Cyclic pyranopterin monophosphate synthase is a bacterial enzyme that helps build the molybdenum cofactor. The site addressed here is a mostly helical stretch of its surface, with small and branched hydrophobic side chains in the middle and polar or charged ones around them. The binder is a 78-residue helical minibinder. All structures and changes in binding described here come from prediction, not from experiment.

Target sequence: MTTNTASNEAQTSEKAPELSHLNQQGEANMVDVTEKAMTSRTATAQGYIKMNRATFELITTGKHKKGDVFAVARIAGIQAAKKCSDLIPLCHPLMLSKVQVDFTLDSENSQVQVNSLCRLTGQTGVEMEALTAVSIACLTLFDMCKAADPAMMIHGIEVLTKEGGKSGHWQSPST

Starting binder: PDYLAELPPEQRELLRQVTLEILRKFSEEDRKDIAIVLKNEKHALWLARQFGPWVKALGVTDQNFAAGFQAGADELAQ

At the outset, the binder meets the target through its second and third helices. From helix 2, D33 rests against the target's A71 and I75 and forms a salt bridge with R74. Binder I34 also touches I75, I36 lies over the target's D68 and A71, and V37 spans V72 and I75. From helix 3, H43 meets the target's V72, W46 covers I75, A76 and Q79, and Q50 leans on K83. Each round applies one substitution to the running best, initially this design, and is judged against it.

Round 1 makes E21F, which is computed to be unfavorable. Position 21 is in the binder's first helix, and neither the glutamate nor the phenylalanine keeps up any contact with the target, so the interface does not account for the loss. Trading a charged residue that suits helices for a large hydrophobic ring may affect the binder's own structure. The starting design remains the running best.

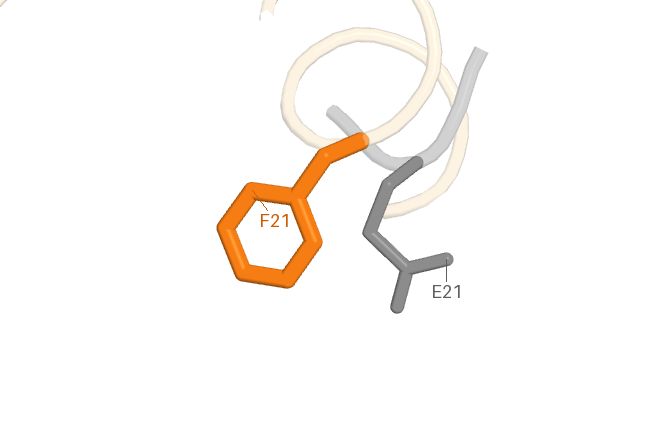
E21F, with the old side chain in gray and the new one in orange; target residues, blue in these close-ups, are too distant to appear here. Here and below, any dashes link polar atoms that lie close in one sampled model; the text counts only contacts that most of the models share.

In round 2, N64Q is computed to be essentially neutral. The residue belongs to the binder's helix 4 and is out of lasting reach of the target in both forms. Glutamine keeps the amide of asparagine and adds one methylene, a mild change for a position with no partner across the interface. It is not carried forward.

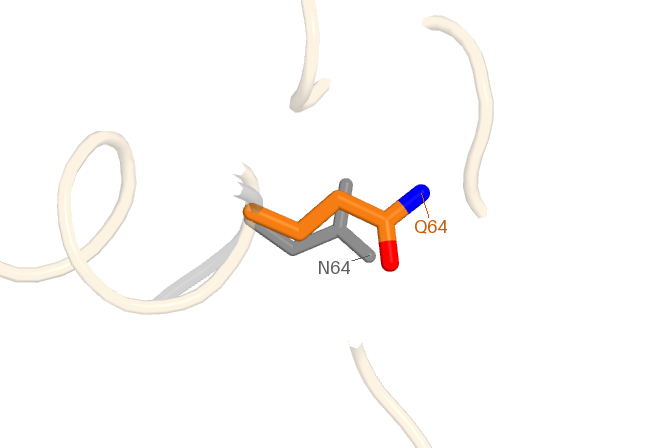
N64Q, with the old binder overlaid on the new pose and no target residue near enough to show.

Round 3 tries Q50W, and the change is computed to be strongly unfavorable. The original glutamine, in binder helix 3, lies against the target's K83, whereas the tryptophan variant cannot be placed on the target with confidence. A flexible, polar side chain is a natural neighbor for a lysine. The rigid indole is probably too bulky for this edge of the site, although that is an inference without a trustworthy structure. Glutamine stays.

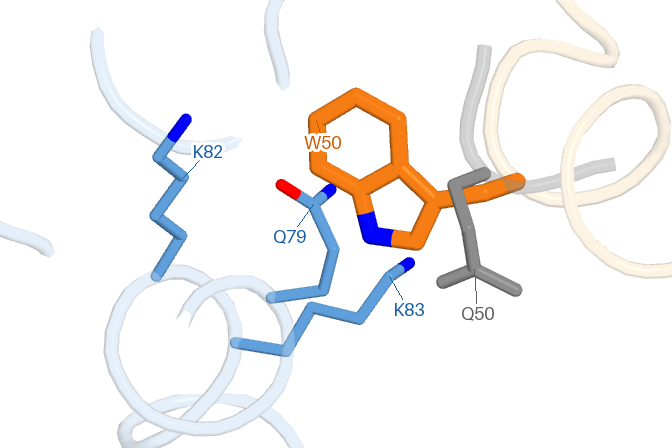
Q50W, with the variant superimposed on the earlier pose beside target residues Q79, K82 and K83.

I36Y, in round 4, is computed to be highly unfavorable. Binder I36 sits on helix 2 against the target's D68 and A71, and with tyrosine there the model no longer settles on a reliable complex. An alanine on the target offers a shallow hydrophobic surface that a compact aliphatic group can approach closely. The longer phenol ring may hold the two helices apart, and the substitution is dropped.

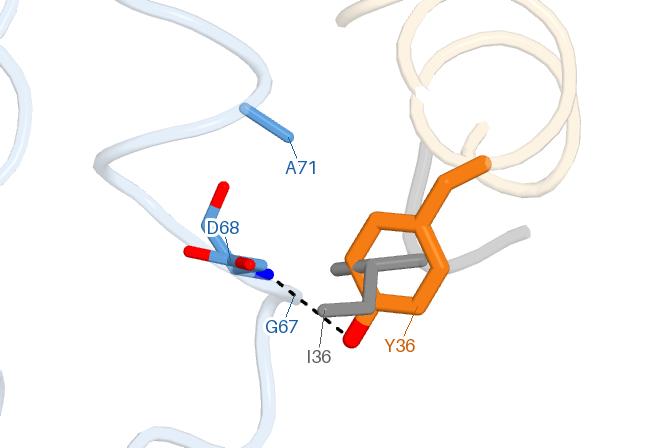
I36Y next to target residues G67, D68 and A71.

Round 5 brings L47A, also computed to be very unfavorable. The leucine, in binder helix 3, only grazes the target's I75, yet shortening it leaves the binding mode uncertain. So light a contact hardly explains so large an effect. The leucine may instead support the binder side chains around it, including the adjacent W46, or help hold helices 2 and 3 together. It is retained.

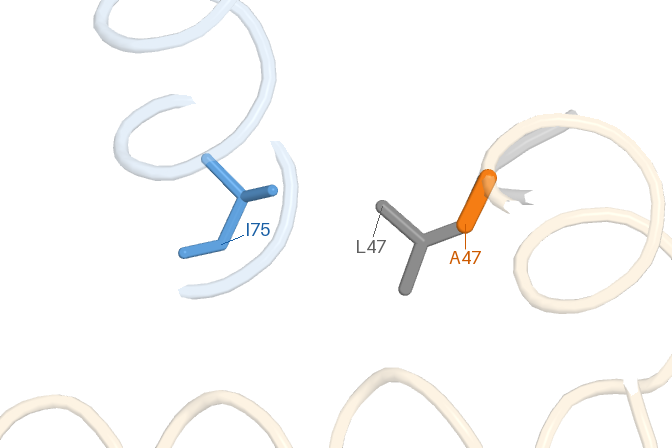
L47A, with the variant placed on the earlier pose near the target's I75.

For round 6 the substitution is I34M, and it is computed to be markedly unfavorable. Binder I34 is part of the group of side chains around the target's I75; the methionine version yields no dependable arrangement of the two proteins. Methionine is still hydrophobic, but it is unbranched, longer and more flexible. The result suggests that hydrophobicity alone is not enough at this position, and the running best is unchanged.

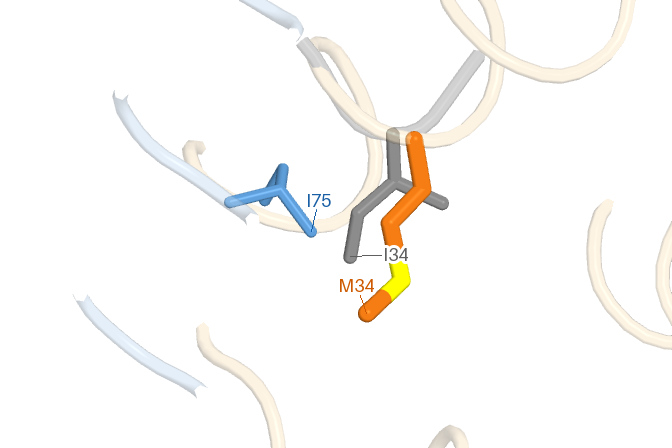
I34M beside the target's I75.

Round 7 introduces V37P, computed to be severely unfavorable. The binder's valine bridges the target's V72 and I75 in the hydrophobic middle of the site, and the proline variant has no credible docked structure. Proline lacks the backbone NH that a helix uses for hydrogen bonding, so it likely distorts helix 2 as well as removing the valine's fit. The variant is discarded, but it says little about how gentler replacements would fare.

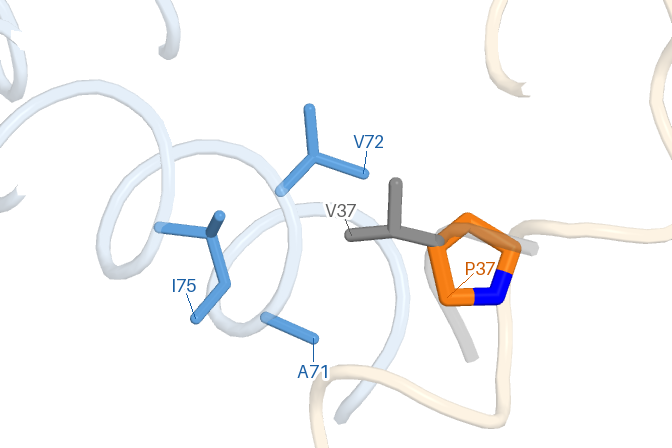
V37P, with the variant overlaid on the earlier pose among target residues A71, V72 and I75.

With I34L, round 8 gives a result computed to be strongly unfavorable. The isoleucine's contact with the target's I75 again gives way to a complex that cannot be modelled reliably. Leucine has the same atoms as isoleucine, but branches one carbon farther from the backbone. Together with the methionine result, this points to a need for isoleucine's particular shape, whether against the target or within the binder. I34 is kept.

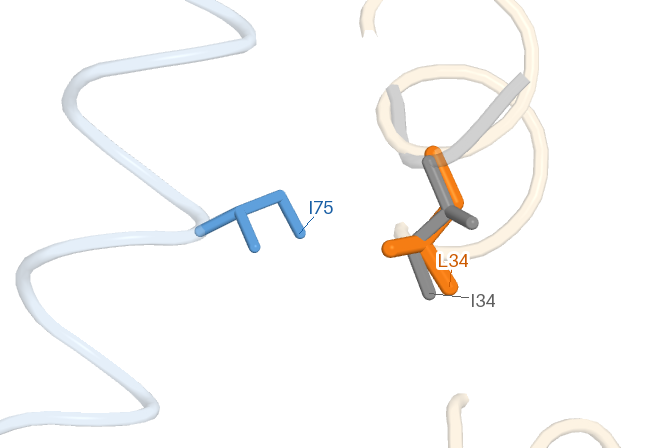
I34L and the target's I75.

Round 9 tests I36V, which is computed to be unfavorable, though less so than tyrosine at the same position. The binder's valine still reaches the target's D68 and A71, just as isoleucine does. It preserves the branch next to the backbone but is one carbon smaller, so it probably covers the same surface less completely. The starting design continues as the running best.

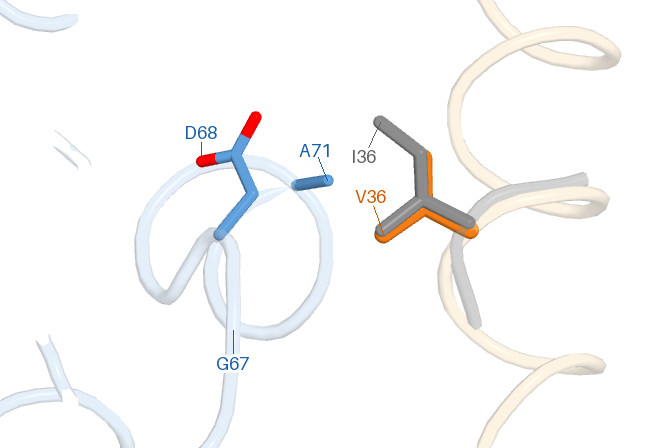
I36V alongside target residues G67, D68 and A71.

In round 10, D33A is computed to be favorable. Alanine keeps the aspartate's contacts with the target's A71 and I75 but gives up its salt bridge with R74. Binder E29, about one turn earlier in helix 2, now pairs with R74, although this also puts it near the like charge of the target's D102. Farther along the interface, binder Q50 gains a hydrogen bond to the target's K83, while binder W46 loses touch with Q79.

A plausible reading is that a methyl group suits the hydrophobic surface of A71 and I75 better than a carboxylate, which is costly to strip of water, and that E29 can satisfy the arginine from the rim. Alanine also favors a helix more than aspartate does. These effects arrive together and cannot be separated. The D33A design becomes the running best.

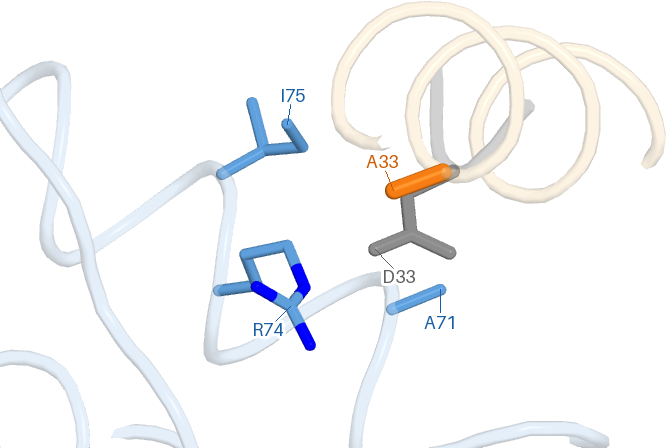
D33A with target residues A71, R74 and I75.

Round 11 adds I36E to that design, a step computed to be very unfavorable. Where the binder's isoleucine lay against the target's D68 and A71, glutamate leaves no convincing bound model. It would bring a negative charge up to an aspartate and take hydrophobic cover away from an alanine, and either could contribute to the loss. The substitution is set aside.

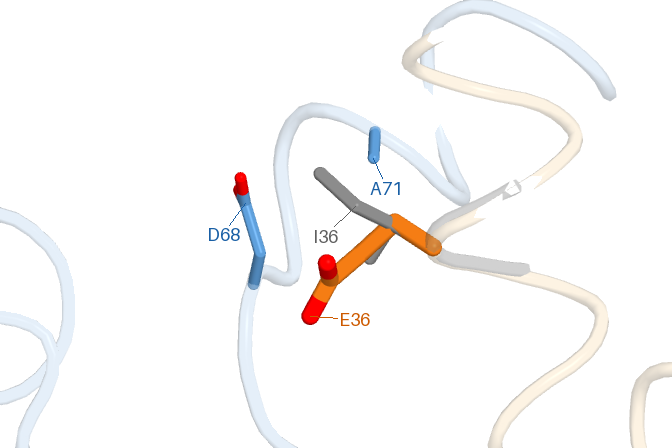
I36E, with the variant superimposed on the earlier pose near target residues D68 and A71.

I36F follows in round 12 and is computed to be highly unfavorable. The binder's isoleucine contacts with the target's D68 and A71 are again replaced by an uncertain placement. Phenylalanine has neither the charge of glutamate nor the hydroxyl of tyrosine, so polarity cannot be the whole problem at position 36. The size and flat shape of the ring are likelier causes. The running best still carries D33A alone.

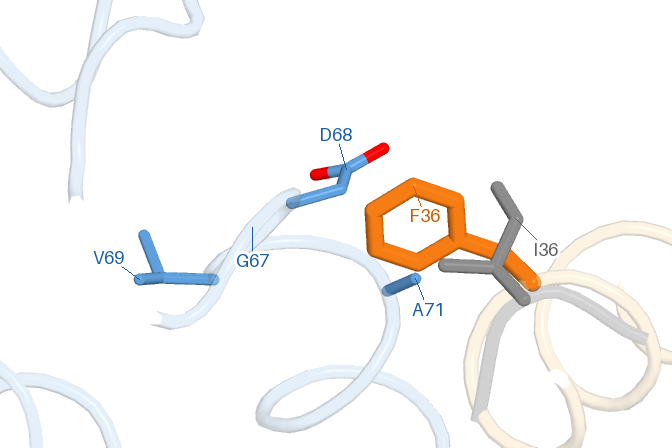
I36F, with the variant laid over the earlier pose beside target residues G67, D68, V69 and A71.

Round 13 makes F51Y, and this is computed to be favorable. The phenylalanine in binder helix 3 only brushes the target's Q79, whereas tyrosine forms a hydrogen bond with it. Binder W46 regains its contact with Q79, and binder Q50 now lies against that residue too. The added hydroxyl appears to give the target's amide a polar partner while the ring keeps its place, drawing helix 3 into a closer fit. F51Y joins D33A in the running best.

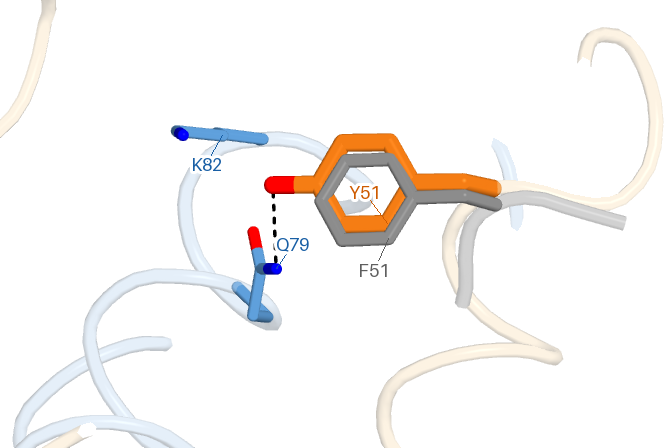
F51Y near target residues Q79 and K82.

The substitution in round 14, G68A in the binder's helix 4, is computed to be unfavorable. Neither glycine nor alanine makes a persistent contact with the target, but the hydrogen bond between binder Q50 and the target's K83 disappears. Alanine usually stabilizes a helix relative to glycine, yet its methyl needs room where helices pass close together. A small internal displacement reaching helix 3 is one possible explanation. The glycine stays.

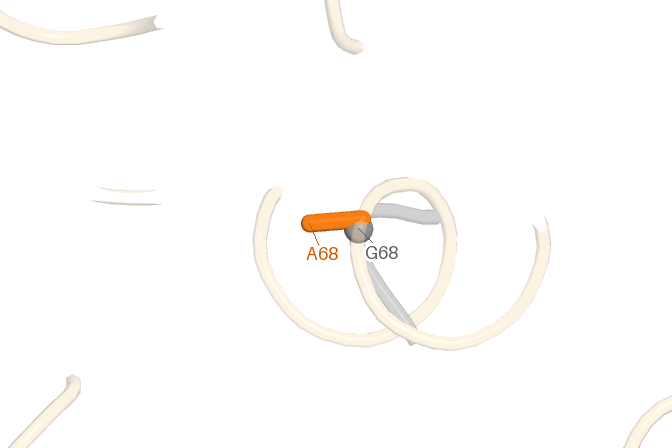
Binder substitution G68A, with no target residue close enough to be drawn.

Round 15 turns to A73L, which is computed to be favorable. This position is also in the binder's helix 4, and it has no stable contact with the target before or after the change. The contacts therefore offer no explanation. Leucine could fill space within the binder and steady the helices that do bind, but that is conjecture. The running best is now D33A/F51Y/A73L.

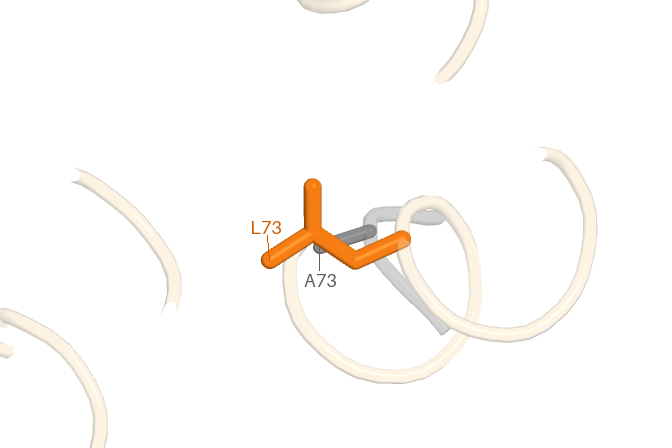
Binder substitution A73L, with no target residue in range of the view.

Round 16 applies I36F to this newer background, where it is computed to be unfavorable, though less severely than in round 12. This time the complex can be modelled. The binder's isoleucine touches the target's G67, D68 and A71, and phenylalanine touches those residues and V72 as well. Reaching more of the target evidently does not ensure a better fit, and the ring may still be awkward on this shallow surface. The milder penalty could reflect F51Y, A73L or both. Isoleucine is retained.

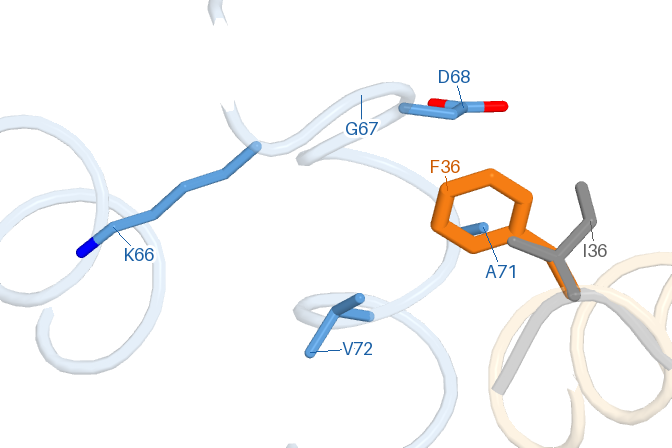
I36F, with the old binder overlaid on the new pose and target residues K66, G67, D68, A71 and V72 shown.

In round 17, Q50M is computed to be unfavorable. The binder's glutamine rests on the target's Q79 and hydrogen-bonds to K83. Methionine touches both but loses the hydrogen bond, and binder W46 slips away from Q79. Since the two side chains are similar in length, the amide seems to matter. Tryptophan also lacks that amide, and its bulk may explain its larger penalty on the starting design. Q50 remains in the running best.

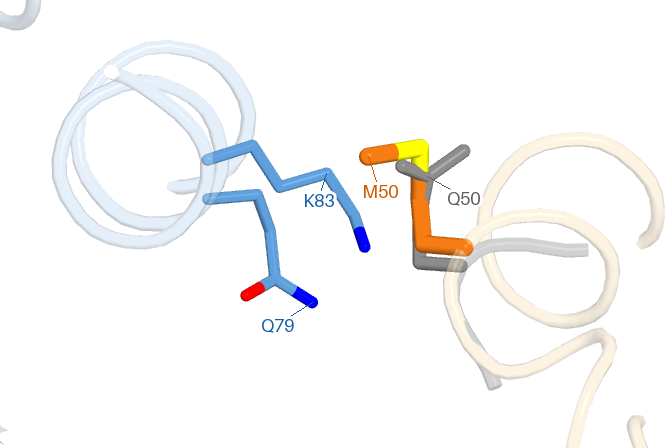
Q50M with target residues Q79 and K83.

Round 18 makes F26K, computed to be strongly unfavorable. The phenylalanine, in the binder loop before helix 2, lightly touches the target's I78, Q79 and K82, while lysine holds no lasting contact with the target. The binder shifts on the site, and its Y51 loses the hydrogen bond to the target's Q79. The ring may brace the loop and its neighbors, a role that a flexible, charged side chain would fill poorly, especially near the target's own K82. The substitution is not kept.

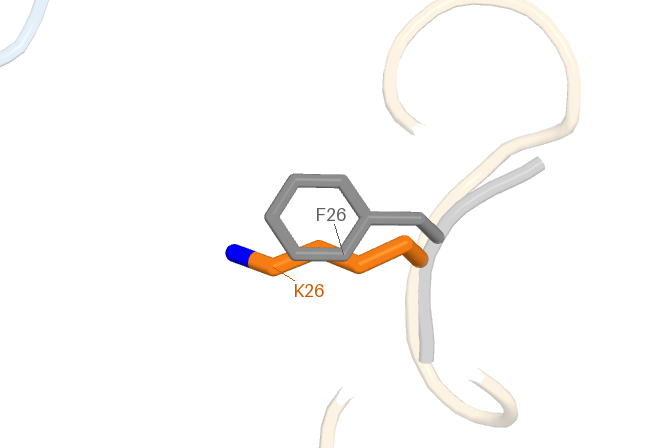
F26K, with the old binder superimposed on the new pose and no target residue near enough to appear.

The best design overall is D33A/F51Y/A73L. It is predicted to be a large improvement on the starting binder, and its interface is modelled with confidence.

Final binder: PDYLAELPPEQRELLRQVTLEILRKFSEEDRKAIAIVLKNEKHALWLARQYGPWVKALGVTDQNFAAGFQAGLDELAQ

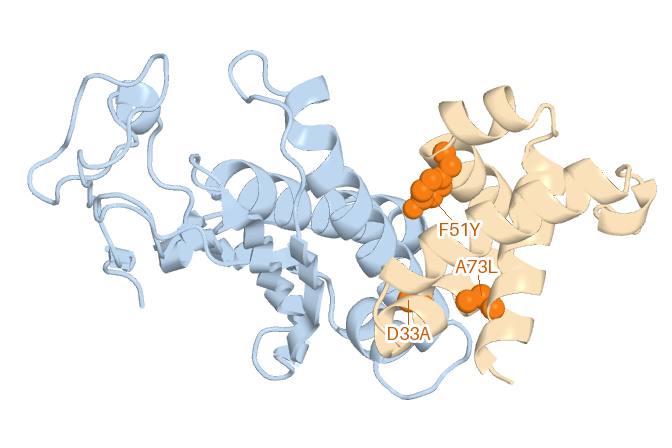
The whole final complex, with the target in pale blue, the binder in pale orange and the side chains that differ from the start as orange spheres.

For this target, the predictions favor a closely fitted hydrophobic center around its A71, V72 and I75. Binder positions 33, 34, 36 and 37 supply that from helix 2, with H43 and W46, neither of them varied, adding cover from helix 3. Alanine is preferred to aspartate at 33. Isoleucine is preferred at 34, even over leucine and methionine, and at 36, where smaller, aromatic and acidic replacements all do worse. Valine serves at 37, where proline should be avoided.

Around that center, the predictions favor polar partners: binder E29 for the target's R74, despite the nearby D102, glutamine at 50 for K83, and tyrosine at 51 for Q79. Methionine and tryptophan are poor choices at 50. Binder residues with little or no target contact also count, so the models support keeping F26 and L47, glycine rather than alanine at 68, glutamate rather than phenylalanine at 21, and leucine at 73.